Interviewer: The target is cytochrome C from a Campylobacterales bacterium.

Target sequence: MKCSTKKITGIMLFLLCTVNTFAASGAELAKKLNLNAGDKASRQWERVFSSSDKLKEIGAAGLSDGEKSALKAYLIDHAADSDKPAAAGK

Starting minibinder: QSFIESVRKKVDAILELFVIKRTISADDAIDSVNKIFNSARAEARKSFSGKELEEMQRMLRDMQRTTVRTIEALEAQ

Backbone model:
């Protein structure tokens, strides 16, 4: 999106608002990384996201902070001991 | 029925190691239980179809959740 600026410098445009809401959902990230939330309990997922080595093992080390947060929340919400555990391979 | 019984026997073996023999941690018990149920659901897809498979998958998911929550509750004691 481009914003019009005042005529102080007619050709110099300051595009300060980009409206992008394309954050991948935690579910989409889990699918891309081939992670099954039901493989671990919530507390085990917490430990994964607290360890850079474990994050690297699941392929999540390269994700942005926002993506890591979304993925972690999804995995915990559907963990083996949650109210909605994900089945393996689903 | 005998399919579910075989799954229960495998889970009971893990619970014996955790509760009675105390030779594995809660985390190890949960990992083993999760693997048992992942394998059971994959085997169910080979053996059942349609509504019977759906019911089996739901039953396996419920058993897994109950078992994992039980291990967590026992650890907290």
């Amino acid at each position: 999106m481009k914003c019009s600026t005042k005529k102080i410098t007619g050709i110099m445009l300051f595009l300060l608002c980009t409206v992008n809401t394309f954050a991948a959902s935690g579910a989409e990230l889990a699918k891309k990384l081939n992670l099954n939330a039901g493989d671990k309990a919530s507390r085990q997922w917490e430990r994964v996201f607290s360890s850079s080595d474990k994050l690297k093992e699941i392929g999540a080390a390269g994700l942005s902070d926002g993506e890591k947060s979304a993925l972690k929340a999804y995995l915990i919400d559907h963990a083996a001991d949650s109210d909605k555990p994900a089945a393996a391979g689903k | 029925q005998s399919f579910i019984e075989s799954v229960r026997k495998k889970v009971d073996a893990i619970l014996e190691l955790f509760v009675i023999k105390r030779t594995i941690s809660a985390d190890d018990a949960i990992d083993s239980v999760n693997k048992i149920f992942n394998s059971a659901r994959a085997e169910a897809r080979k053996s059942f179809s349609g509504k019977e498979l759906e019911e089996m998958q739901r039953m396996l998911r419920d058993m897994q959740r109950t078992t994992v929550r039980t291990i967590e509750a026992l650890e907290a004691q």

Designer: However plausible they look, all the structures and binding effects here are computed, not measured.

Interviewer: Would Ile30→Phe, Asn34→Arg and Glu72→Arg together be a step backward for this binder?

Designer: Yes, predicted binding worsens sharply. In the starting binder's second helix, Ile30 grazes target Ala41, Arg43 and Gln44, while Asn34 hydrogen-bonds to the backbone of target Asp39. Glu72, on the third helix, lies against the like-charged target Asp81. The variant cannot be placed reliably; larger side chains may crowd the interface, but no one substitution can be blamed.

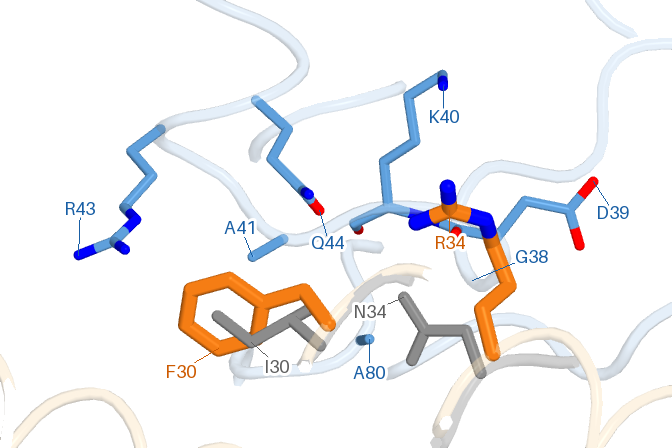
Asn34→Arg and Ile30→Phe are overlaid on the earlier pose, with old side chains gray, new ones orange, and target residues including Asp39, Ala41 and Gln44 blue. Throughout, dashed lines are the polar contacts of just the one model drawn; the discussion ignores those that don't recur across predictions.

Interviewer: Compared with the parent sequence, does the Asn38→His version have improved binding?

Designer: No, predicted binding is on a par, so the parent stays. Binder Asn38, on helix 2, hydrogen-bonds to target Asp39, whereas histidine only brushes that residue and target Ala88. The neutral hydrogen bond seems to contribute little.

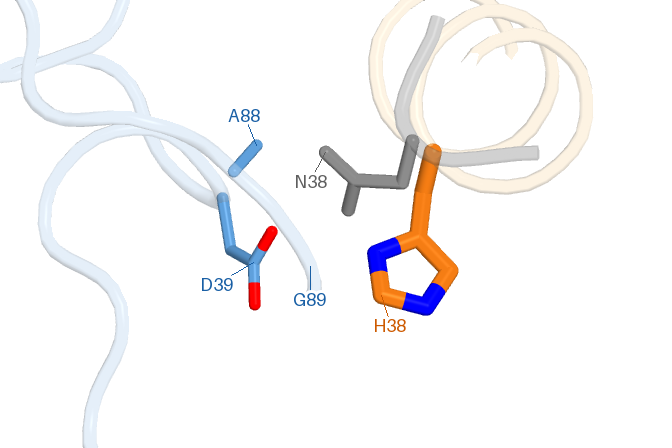
Asn38→His is shown with target Asp39, Ala88 and Gly89.

Interviewer: Does Asp31→Gly make this a weaker binder?

Designer: Yes, it is predicted to be weaker. Binder Asp31, on helix 2, hydrogen-bonds to target Gln44. Glycine has no side chain to offer and tends to destabilize helices, either of which might explain why the variant finds no dependable position.

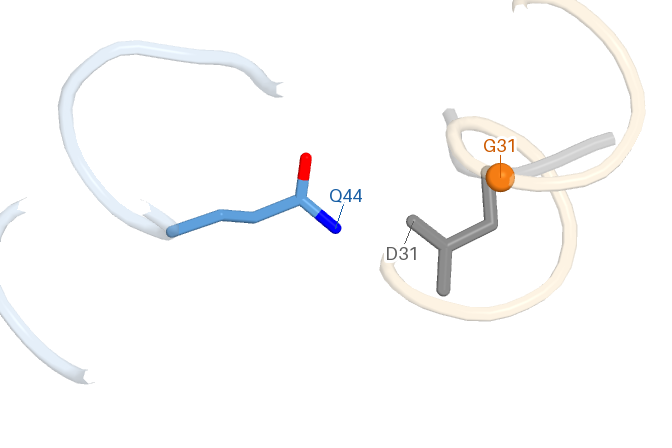
Asp31→Gly is shown with target Gln44.

Interviewer: Give a verdict on Arg41→His: tighter, looser or the same binding?

Designer: Tighter, as modelled, and His41 joins the parent sequence. The arginine on binder helix 2 has no lasting contact with the target, while histidine rests against target Ala88. A compact ring probably suits that small nonpolar surface better than a long, charged chain.

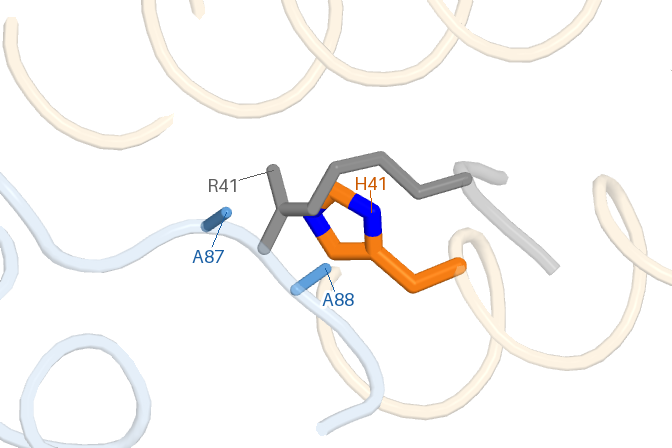
Arg41→His appears beside target Ala87 and Ala88.

Interviewer: Relative to that parent, is the variant with Asp27→Gln, Arg65→Leu and Arg69→Tyr tighter or looser?

Designer: Far looser in the prediction. Binder Asp27, on helix 2, forms salt bridges with target Arg43 and Arg47. On helix 3, Arg65 leans on target Asp81, while Arg69 bonds to that residue's backbone and pairs with target Asp83. The variant has no trustworthy placement, plausibly because it removes three complementary charges at once.

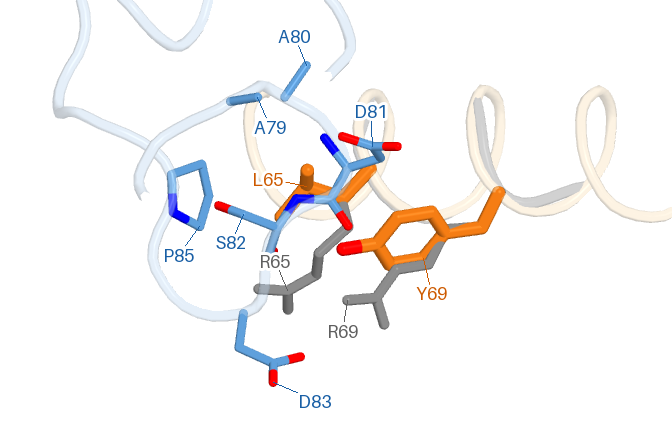
Arg65→Leu and Arg69→Tyr are overlaid on the earlier pose near target Asp81, Ser82 and Asp83.

Interviewer: What verdict would you give Arg65→Lys?

Designer: Very unfavorable; computed binding drops steeply. The binder's arginine lies against target Asp81, and with lysine no convincing complex emerges. Lysine keeps the positive charge but lacks the flat guanidinium group; even so, that single contact does not explain so large a loss.

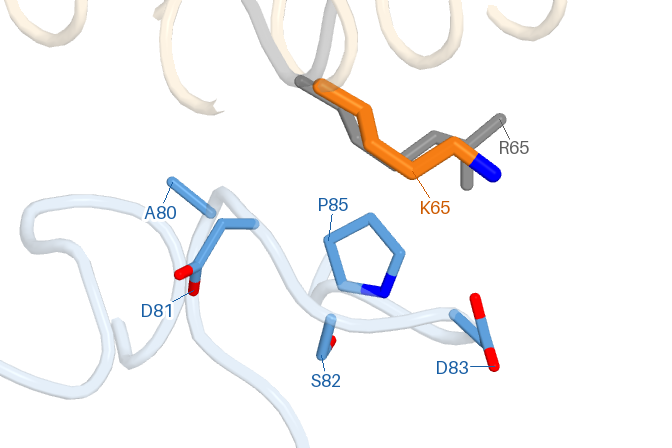
Arg65→Lys is shown with target Asp81, Asp83 and Pro85.

Interviewer: Would Asp27→Gln, Asn38→Phe and His41→Phe be a step backward?

Designer: Yes, predicted binding is much worse. In the parent, these helix 2 residues respectively pair with target Arg43 and Arg47, bond to target Asp39, and touch target Ala88. The variant's contacts are too uncertain to describe. Both trials removing binder Asp27 fare badly, suggesting its salt bridges matter, though neither isolates it.

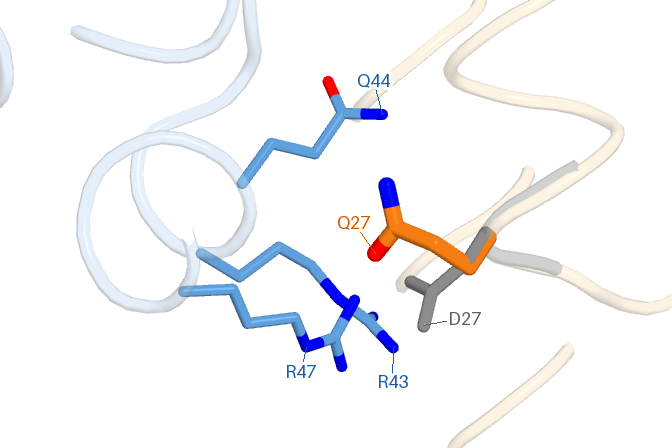
Asp27→Gln is overlaid on the earlier pose beside target Arg43, Gln44 and Arg47.

Interviewer: Against the parent sequence, does Asn38→Lys improve binding?

Designer: Yes, predicted binding improves greatly, and Lys38 is carried forward. Where asparagine offers a hydrogen bond, lysine lies along target Asp39 and forms a salt bridge with it. A flexible positive side chain likely suits this acidic spot. Elsewhere, binder Arg61 gains contact with target Ala87, and binder Glu72 stops pressing against target Asp81.

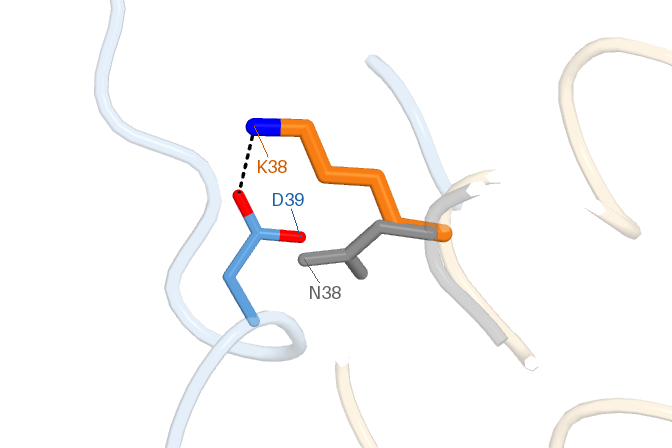
Asn38→Lys appears beside target Asp39.

Interviewer: Do Asn34→Lys, Arg61→Asn and Arg65→Ser make it a weaker binder?

Designer: Yes, far weaker by prediction. In the parent, Asn34 bonds to target Gln44 and the backbone of target Asp39. On binder helix 3, Arg61 covers target Pro85 and Ala87, while Arg65 touches target Asp81 and bonds to the backbone of target Asp83. The variant sits differently, and none of the three new residues keeps a stable contact. Their separate effects are unknown.

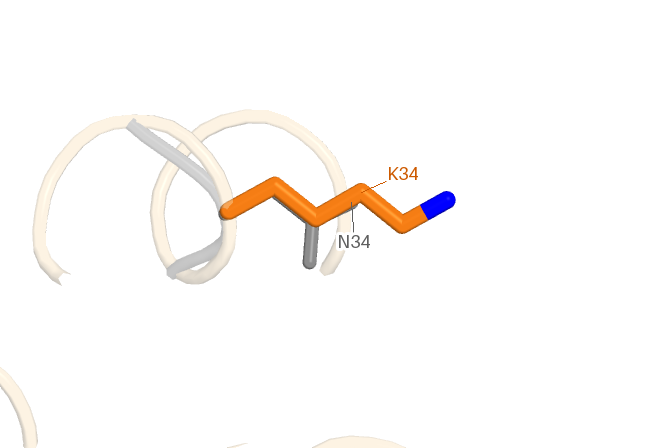
Asn34→Lys is shown with the earlier binder overlaid on the variant's pose, with no target residue near enough to draw.

Interviewer: Your verdict on Asp31→Ser, Arg61→Ser and Glu72→Asp: tighter, looser or the same?

Designer: Much looser, as computed. All three binder side chains shorten, which could cost the bond to target Gln44 and the contacts with target Pro85 and Ala87, while leaving a negative charge near target Asp81. Without a reliable structure for the variant, that remains an inference.

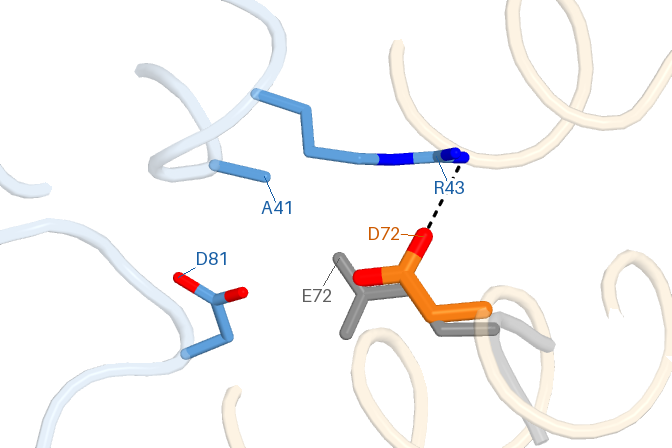
Glu72→Asp is shown with target Ala41, Arg43 and Asp81.

Interviewer: Relative to the parent sequence, is Arg65→Gln tighter or looser?

Designer: Neither; expected affinity is about equal, and Arg65 stays. Glutamine trades the contacts with target Asp81 and Asp83 for a hydrogen bond to the backbone of target Ser82. Binder Arg69 also bonds there, and binder Gln57 meets target Ala88. These gains may offset the losses.

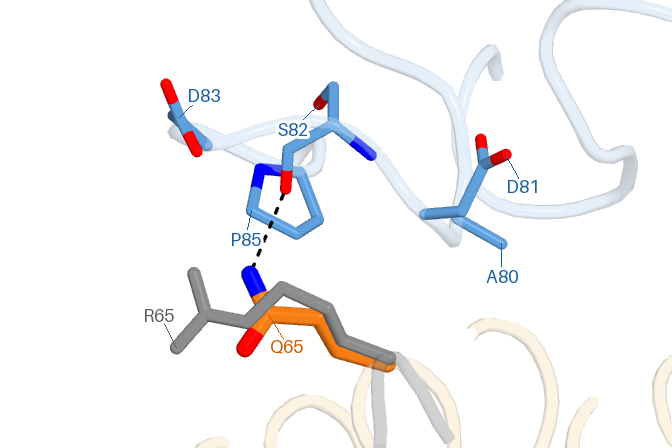
Arg65→Gln appears with target Asp81, Ser82 and Asp83.

Interviewer: How would you judge Lys38→Arg for binding the target?

Designer: Unfavorable; predicted binding goes down. The binder's new arginine still touches target Asp39 and reaches target Gly89, but the salt bridge disappears. Positive charge alone is apparently not enough, and lysine's shape may position that charge better.

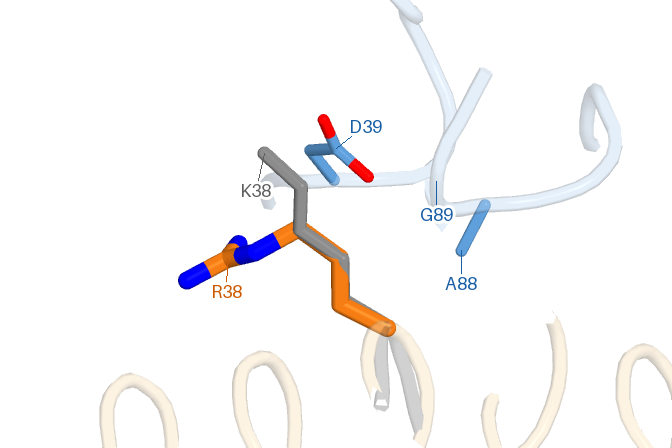
Lys38→Arg is shown with target Asp39, Ala88 and Gly89.

Interviewer: Would Gln64→Thr set this binder back?

Designer: Yes, modelled binding worsens a great deal. Gln64, on binder helix 3, bonds to the backbone of target Gly38 and rests on target Ala80. Threonine only skims Ala80, and binder Asn34 loses its bond to target Gln44. The short, branched side chain probably cannot span the gap.

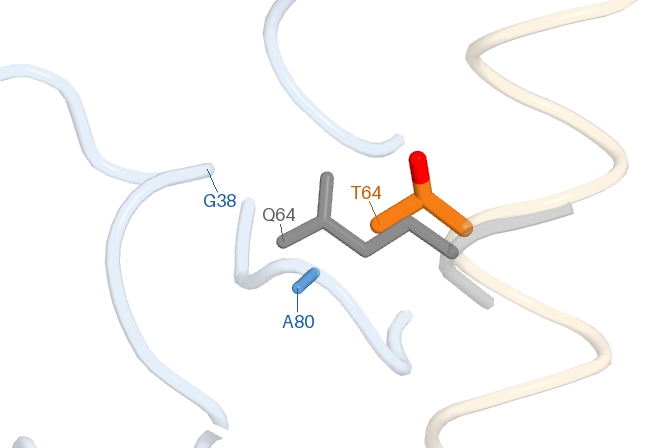
Gln64→Thr appears beside target Gly38 and Ala80.

Interviewer: Compared with the parent sequence, does His41→Gln bind better?

Designer: No, predicted binding declines. Both side chains touch target Ala88, so that contact does not explain the difference. Binder Arg61 does lose its contact with target Ala87, hinting that the histidine ring helps arrange its surroundings.

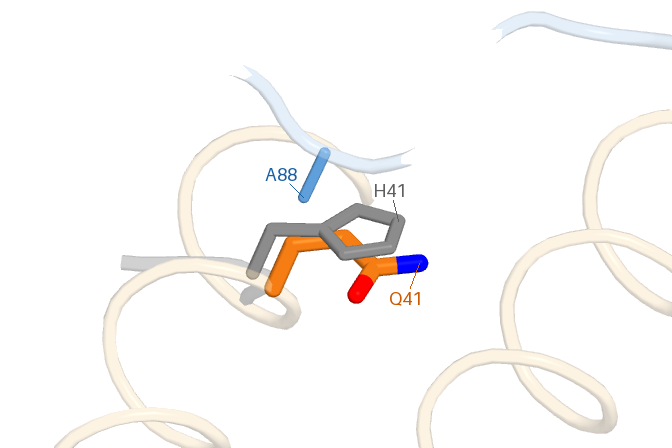
His41→Gln is shown with target Ala88.

Interviewer: Do Arg45→Lys, Gln57→Glu and Glu72→Ile weaken the binder?

Designer: Yes, it is expected to bind more weakly. At binder position 45, on helix 2, either residue only grazes target Ala88 and Gly89. On helix 3, Glu57 brushes target Ala88 where glutamine has no persistent contact, and Ile72 replaces a like-charge encounter with target Asp81 by packing against target Arg43. These contacts give no clear reason for the decline.

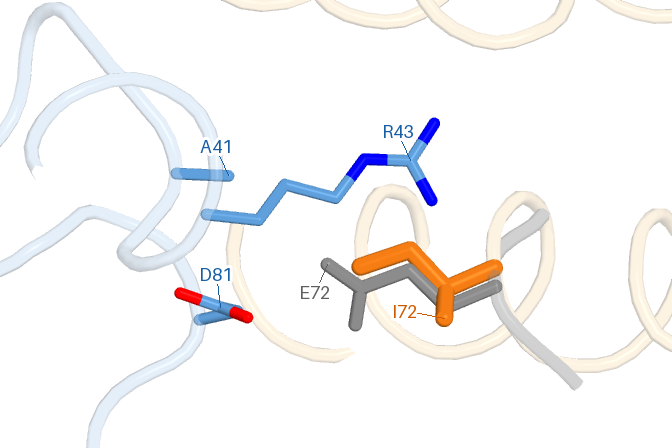
Glu72→Ile appears with target Ala41, Arg43 and Asp81.

Interviewer: Give a verdict on Gln64→His: tighter, looser or the same?

Designer: Tighter in the prediction, so His64 enters the parent sequence. Histidine gives up the bond to target Gly38 but stays against target Ala80, and binder Arg61 gains contact with target Ala86. Since threonine and histidine both lose that bond, with opposite outcomes, filling the space beside Ala80 seems to matter more.

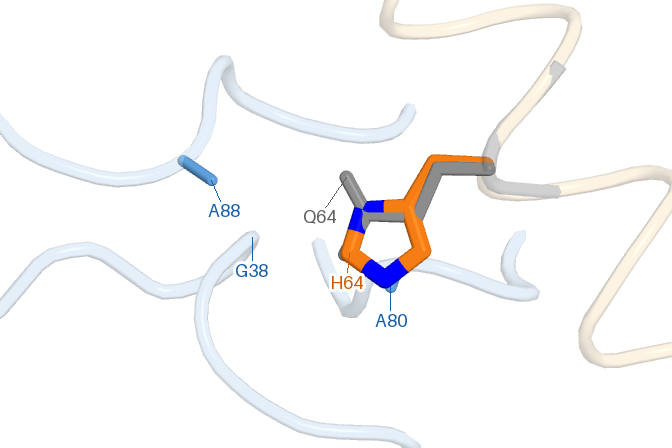
Gln64→His is shown with target Gly38, Ala80 and Ala88.

Interviewer: Against this parent, is the variant with Asp31→Asn, Asn34→Ala and Glu72→Ile tighter or looser?

Designer: Tighter, as computed, and all three are kept. Binder Asn31 preserves the hydrogen bond to target Gln44, Ala34 gives up asparagine's bonds but still touches target Asp39, and Ile72 meets target Arg43 while removing the negative charge near target Asp81. Binder Ile30 now settles against target Ala41 and Gln44, and binder Lys38 against target Ala88.

There are losses too: the binder's Lys38 salt bridge to target Asp39, its His41 contact with target Ala88, and its Arg45 bond to the backbone of target Lys90. Closer nonpolar packing may outweigh them, but no single substitution earns the credit, and Ile72 also appears in a losing combination.

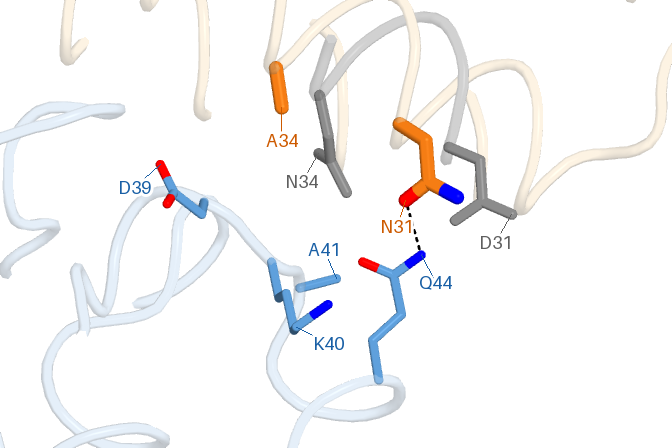
Asn34→Ala and Asp31→Asn appear with target Asp39, Lys40, Ala41 and Gln44.

Interviewer: What verdict would you give Arg65→Lys in this parent?

Designer: Neutral; predicted binding is essentially flat, and Arg65 stays. Lysine keeps the contacts with target Asp81 and Pro85 but drops the bond to the backbone of target Asp83. The same substitution is very damaging in an earlier parent, so tolerance here seems to depend on the rest of the interface.

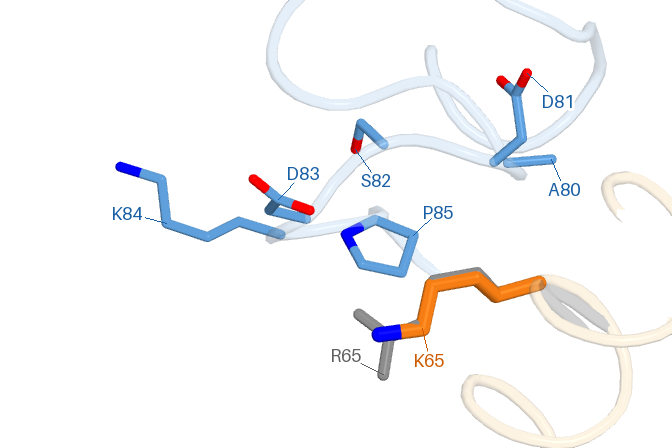
Arg65→Lys appears beside target Asp81, Asp83 and Pro85.

Interviewer: Which design is best overall?

Designer: The one carrying Asp31→Asn, Asn34→Ala, Asn38→Lys, Arg41→His, Gln64→His and Glu72→Ile. It is predicted to bind far better than the starting design, with a confidently modelled interface.

Its sequence is: QSFIESVRKKVDAILELFVIKRTISADDAINSVAKIFKSAHAEARKSFSGKELEEMQRMLRDMHRTTVRTIIALEAQ

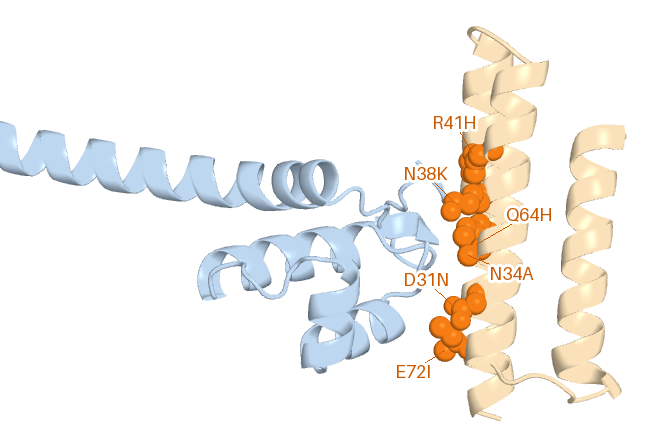
The whole final complex shows the target in pale blue and the binder in pale orange, with side chains that differ from the start as orange spheres.

Interviewer: What does this target want from a binder?

Designer: The predictions favor complementary charges around a closely packed center. The target's helical Arg43 and Arg47 meet binder Asp27, with binder Glu75 also pairing with Arg43. The acidic target loop from Asp81 to Asp83 meets binder Arg65, Val68 and Arg69. Of these, only position 65 is tested alone, and it accepts glutamine or lysine in certain parents.

Single substitutions favor lysine at binder position 38, near target Asp39, although its salt bridge does not survive in the best design. They also favor histidine at 41, by target Ala87 and Ala88, and at 64, against target Ala80. Combined substitutions give less direct support for a hydrogen-bonding side chain at binder position 31, a small one at 34, isoleucines at 30 and 72, and a long arginine at 61 across target Pro85 and Ala87.

In the binder, the predictions argue against glycine at 31, threonine at 64, and replacing Lys38 with arginine or His41 with glutamine. They also disfavor combinations that put a long positive side chain at 34 or strip away the salt bridges of Asp27 and Arg69.